Biochemist: The target is the iron-sulfur cluster repair di-iron protein from Phenylobacterium sp.: MRWAEPRPRFQANRRNPAMRAQTTRNHFDANPGEPVTANDRTRFDIPALVDHIVERYHRTHLRELPYAIGLARSVEELYADDPNCPIGLADHLTAMAEDLDAHQWREETMLFPMLRIGTPHCLNFVTRRMMEDHIDTELQIIRLRRLTKGYRPSFEAPFCWQALSALCRKLERDLREHARLEDEILYAMLPT

The starting design is a 63-residue minibinder: MRKRYREFRKELLPIAKPFFERGDKDAQDRLVSMLSKMGFSDDEIFDVFIELFNEWDRERRKR

How does it sit?

Structural biologist: All structures and outcomes here are computed, not measured. The binder's third helix lies along the target's helices, with F46 against target R106, M110, F125, V126, R129 and M130. Binder D43 and D47 form salt bridges to R106, while Q28, on helix 2, hydrogen-bonds to the target's backbone. Residues numbered above 63 are always the target's.

Biochemist: Following F53L and R60K, how does binding compare with the start?

Structural biologist: It is predicted to be worse, so the start remains the running best. F53, on helix 3, rests against M110, P113 and M114, whereas R60 only grazes I117. Leucine may cover that nonpolar patch less well, but the variant cannot be placed reliably.

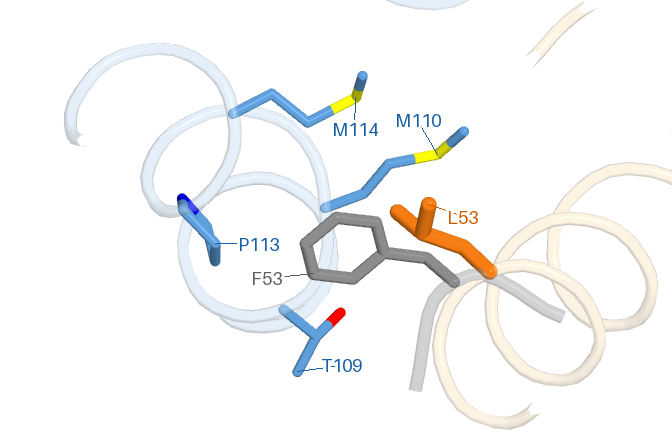
F53L near target M110, P113 and M114, with the old side chain gray, the new one orange and target residues blue. These views use one predicted model apiece and draw its polar contacts as dashes; the description keeps to bonds found in a majority of the models.

Biochemist: Up, down or flat: binding after Q28E and N54L?

Structural biologist: Up, by prediction, and both carry forward. Q28 hydrogen-bonds to the backbone of C122 and F125; E28 engages that of N124, F125 and V126. A carboxylate plausibly suits exposed backbone amides at the start of this target helix. L54 also settles against T109, which asparagine only brushes, so either change could contribute.

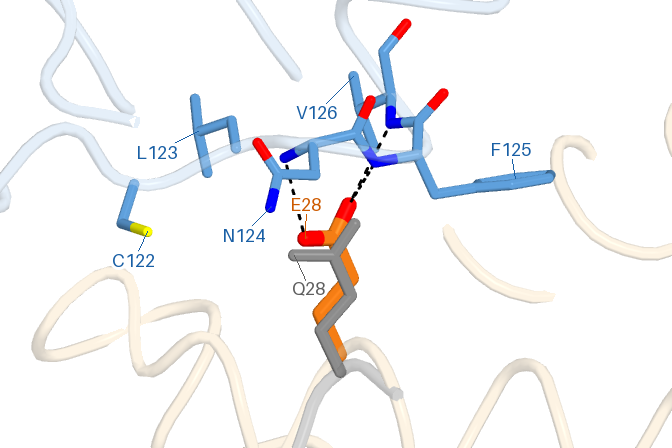
Q28E beside target residues C122 through V126.

Biochemist: How do E44K and F49Y affect the thermodynamic favourability of binding?

Structural biologist: It is predicted to fall sharply, so neither stays. F49 contacts M110 and V126, where an added hydroxyl may be costly to bury. E44 only skims target W3, but its charge reversal could matter too. No dependable pose emerges to settle this.

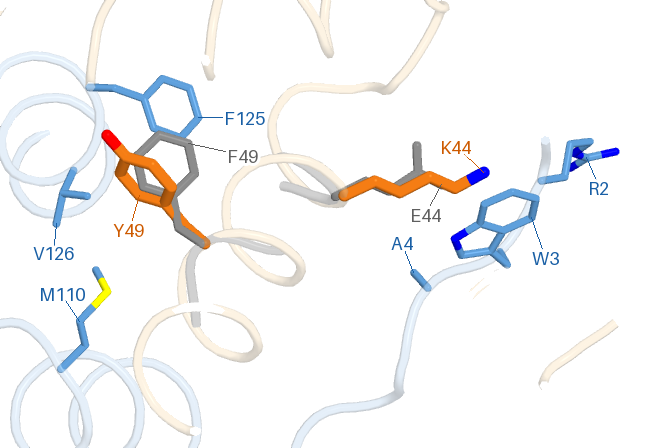
F49Y and E44K with target W3, M110, F125 and V126.

Biochemist: With R2L, F40M and F53Y, how does the binder compare with the running best?

Structural biologist: It is predicted to bind better, and all three stay. Y53 keeps a ring against M110 and M114, exchanging P113 for T109, whose polar side chain may suit tyrosine. Binder positions 2 and 40 both lose contact with target W3, which doesn't obviously explain a gain.

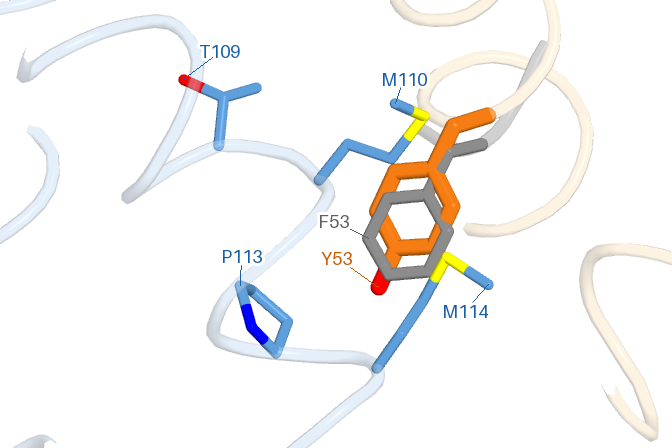
F53Y among target T109, M110, P113 and M114.

Biochemist: Up, down or flat after P18T, E21D and F46V?

Structural biologist: Predicted binding goes up, making this the running best. V46 retains R106, F125 and R129 but gives up M110, V126 and M130. On helix 1, T18 and D21 make little or no contact, yet neighbouring F19 and F20 gain backbone hydrogen bonds to H121. Removing proline or shrinking residue 46 may let the binder reseat.

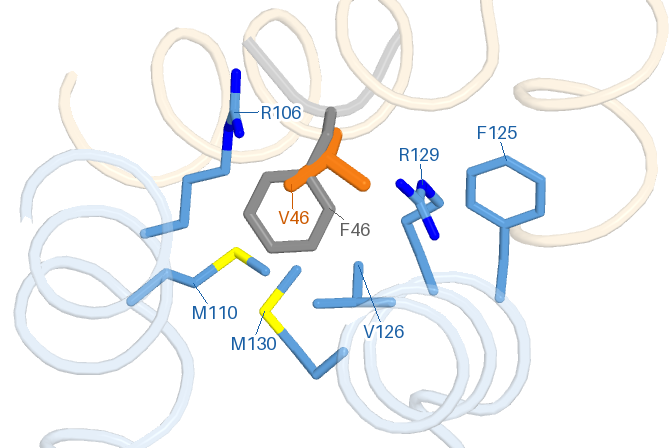
F46V with target R106, M110, F125 and R129.

Biochemist: What happens to the favourability of binding with D21P and D47S?

Structural biologist: It drops steeply in the prediction, and both are discarded. S47 loses the salt bridge to R106. P21 meets I117, but F19 and F20 lose their backbone bonds to H121, perhaps because proline constrains the chain.

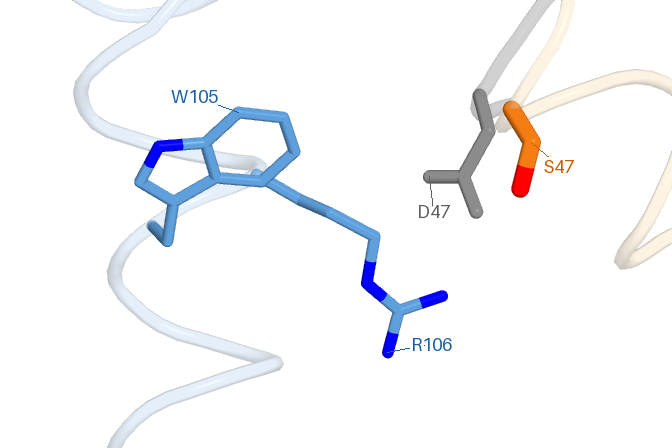
D47S beside target W105 and R106.

Biochemist: How does a variant with F19I and K25E compare?

Structural biologist: It is expected to bind comparably, so the running best stands. I19 only brushes H121 and C122, and the backbone bonds to H121 disappear, while E25 gains contact with C122. These effects may cancel, or those bonds may matter little.

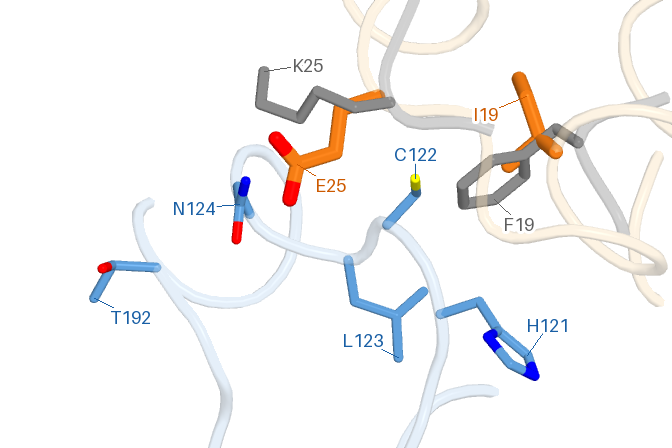
F19I and K25E near target H121 through N124.

Biochemist: Up, down or flat with D47G and F49E?

Structural biologist: Far down, as computed, and neither is kept. There is no trustworthy pose, but glycine cannot pair with R106 and tends to destabilize helices, while glutamate would bring charge to the greasy M110 and V126 patch.

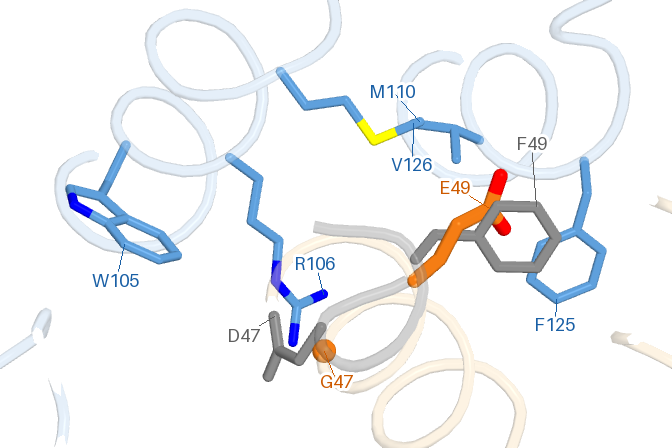
F49E and D47G with target R106, M110 and V126.

Biochemist: How is favourability affected by D43S, V46P and F49W?

Structural biologist: It is predicted to go down greatly, so the running best holds. S43 loses the salt bridge to R129, and P46 loses R106 and probably strains helix 3. W49 keeps M110 and V126 and adds F125, so an extra contact doesn't guarantee improvement.

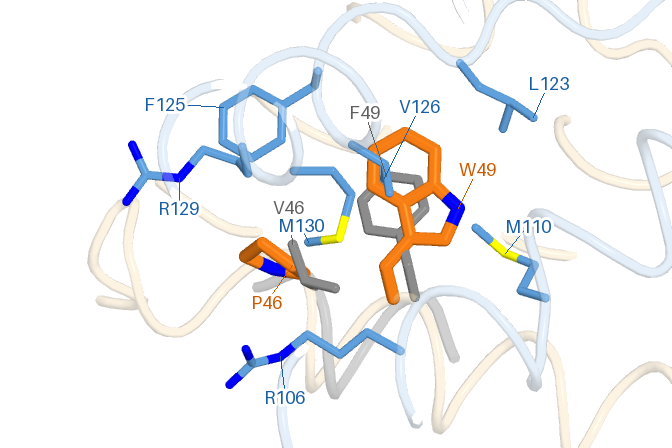
V46P and F49W near target R106, M110, F125, V126 and R129.

Biochemist: Following S36Q and E51D, how does binding compare?

Structural biologist: It is modelled as better, and both carry forward. Q36 just reaches F125, and residue 51 has no lasting contact before or after, so any effect seems indirect. Elsewhere, binder G23 gains a backbone-to-backbone hydrogen bond with C122, and E28 gains a hydrogen bond to N124, though F19 loses its bond to H121.

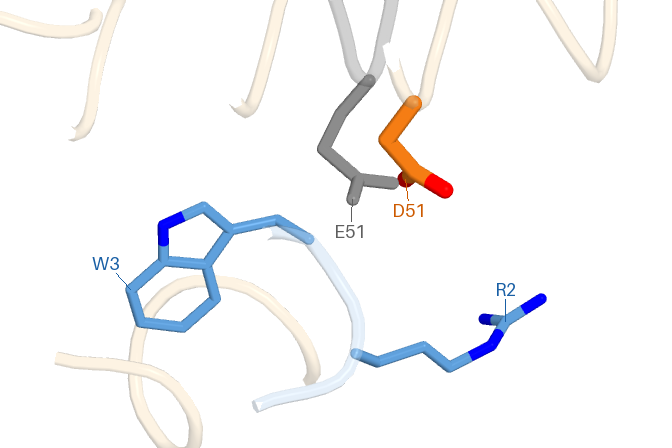
E51D with target R2 and W3.

Biochemist: Up, down or flat after E28Q, V46F and Y53F?

Structural biologist: Sharply down, by prediction, so these reversions are dropped. F46 regains M110 and M130, and F53 regains P113, but Q28 lacks the bond to N124's backbone and binder F49 loses V126. The lost charge or the restored bulk could be responsible.

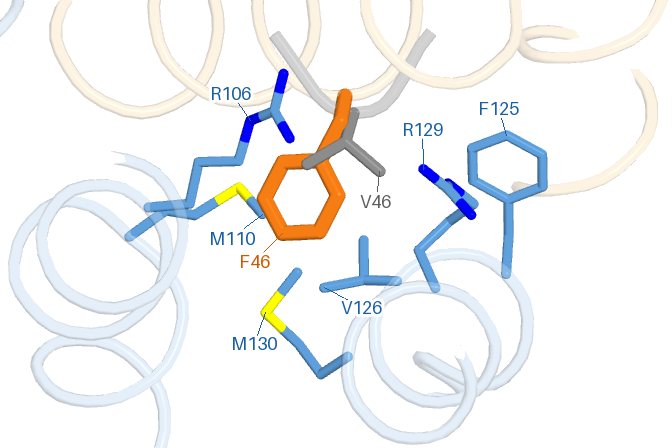
V46F among target R106, M110, V126, R129 and M130.

Biochemist: What do R6L, E44A and D47E do to favourability?

Structural biologist: It is essentially unaffected in the prediction, and none is adopted. E47 preserves the R106 salt bridge, suggesting that either acid serves. L6 gives up only a glancing touch on target R2, and A44 loosens contact with target W3.

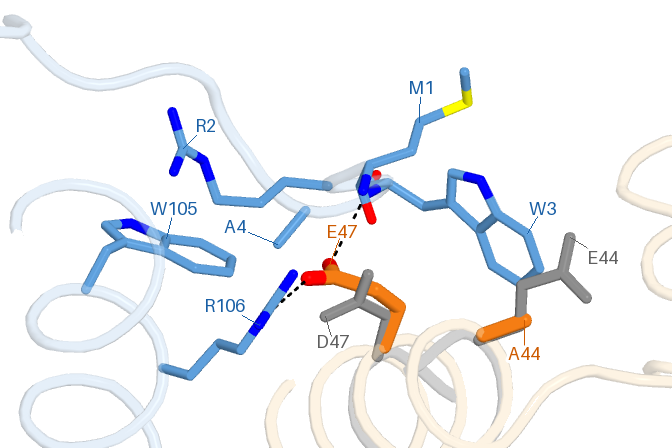
D47E and E44A near target R2, W3 and R106.

Biochemist: With D24I and D42F, how does the variant compare?

Structural biologist: It is predicted to bind worse and is set aside. D42's salt bridge to R128 goes, and the binder sits elsewhere, with I24 against G70 and L71, and F42 against F159, Q162, A163 and A166. Exposed hydrophobic groups may favour a competing site.

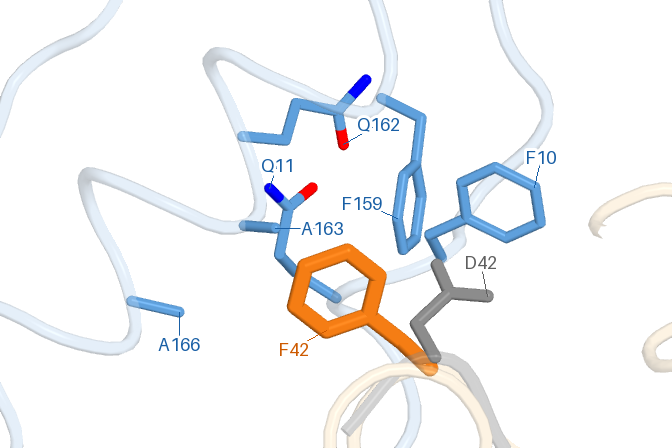
D42F near target F159, Q162, A163 and A166, with the old binder laid onto the new pose.

Biochemist: Up, down or flat for M1A and E28H?

Structural biologist: Predicted binding is far down, with no reliable placement, so neither stays. Binder M1 hardly touches target W3, making the loss of E28's hydrogen bonds to N124 and F125 the likelier cause.

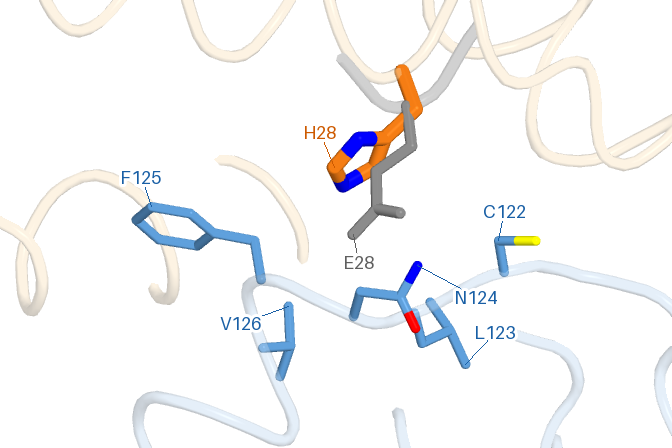
E28H beside target C122 through V126, with the variant laid onto the earlier design's pose.

Biochemist: How does favourability respond to Y5D, D47Y and L54I?

Structural biologist: It falls a long way, as modelled, and the running best stands. Y47 lies against W105 and R106 but cannot form the salt bridge. D5 loses tyrosine's contact with target W3, while I54 still meets T109. Either loss may contribute.

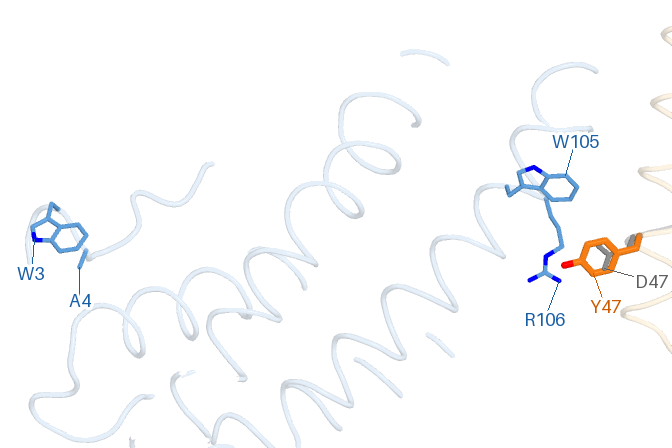
D47Y with target W3, W105 and R106.

Biochemist: How does binding compare after E28D and D43E?

Structural biologist: It is predicted to be far worse, so both are dropped. The charges are unchanged, but the shorter D28 loses its hydrogen bonds to N124 and F125, and the longer E43 loses the R129 salt bridge. Reach apparently matters as well as charge.

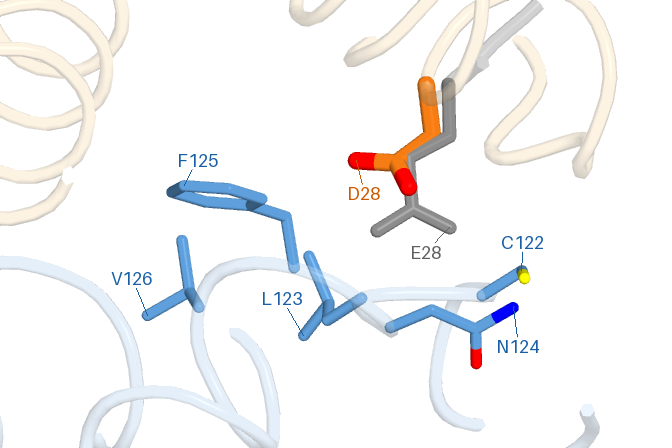
E28D beside target C122 through V126.

Biochemist: Up, down or flat with R6Q, K25R and I45L?

Structural biologist: Down, by prediction, and none is kept. R25 gains a hydrogen bond to T192's backbone, L45 still meets F125, and Q6 no longer grazes target R2. Binder L2 and E44 lose target W3, and V46 loses V126, which may outweigh the new bond.

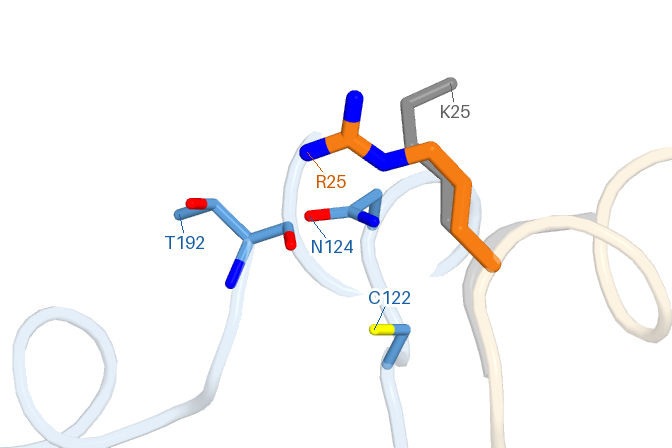
K25R with target C122, N124 and T192.

Biochemist: Which design is best overall?

Structural biologist: The one combining R2L, P18T, E21D, Q28E, S36Q, F40M, F46V, E51D, F53Y and N54L. It has a confidently modelled interface and is predicted to bind far better than the start: MLKRYREFRKELLPIAKTFFDRGDKDAEDRLVSMLQKMGMSDDEIVDVFIDLYLEWDRERRKR

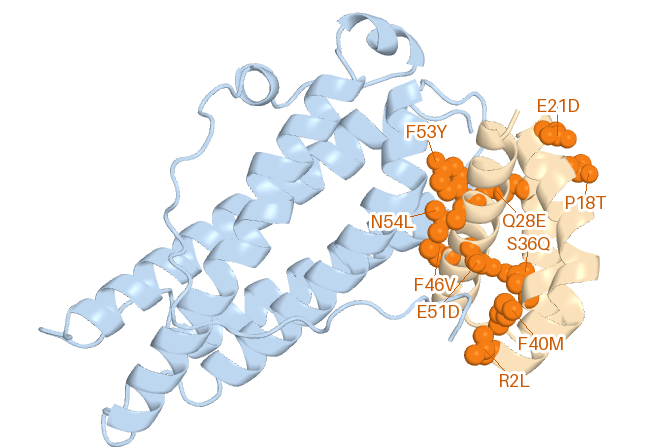
The final complex, with the target pale blue, the binder pale orange and side chains that differ from the start as orange spheres.

Biochemist: What does this target want from a binder?

Structural biologist: The changes come in groups, so individual roles are inferred. The predictions favour glutamate at binder position 28, reaching the backbone of N124 and F125, and acids facing the target's arginines: D42 for R128, D43 for R129, and aspartate or glutamate at 47 for R106.

They also favour a largely nonpolar face on helix 3, with compact valine at 46 against F125 and V126, phenylalanine at 49 and tyrosine at 53 over M110, and leucine at 54 on T109. They disfavour variants that remove those acids, shorten or neutralize residue 28, put polarity or extra bulk at 49, or introduce proline into the contacting helices.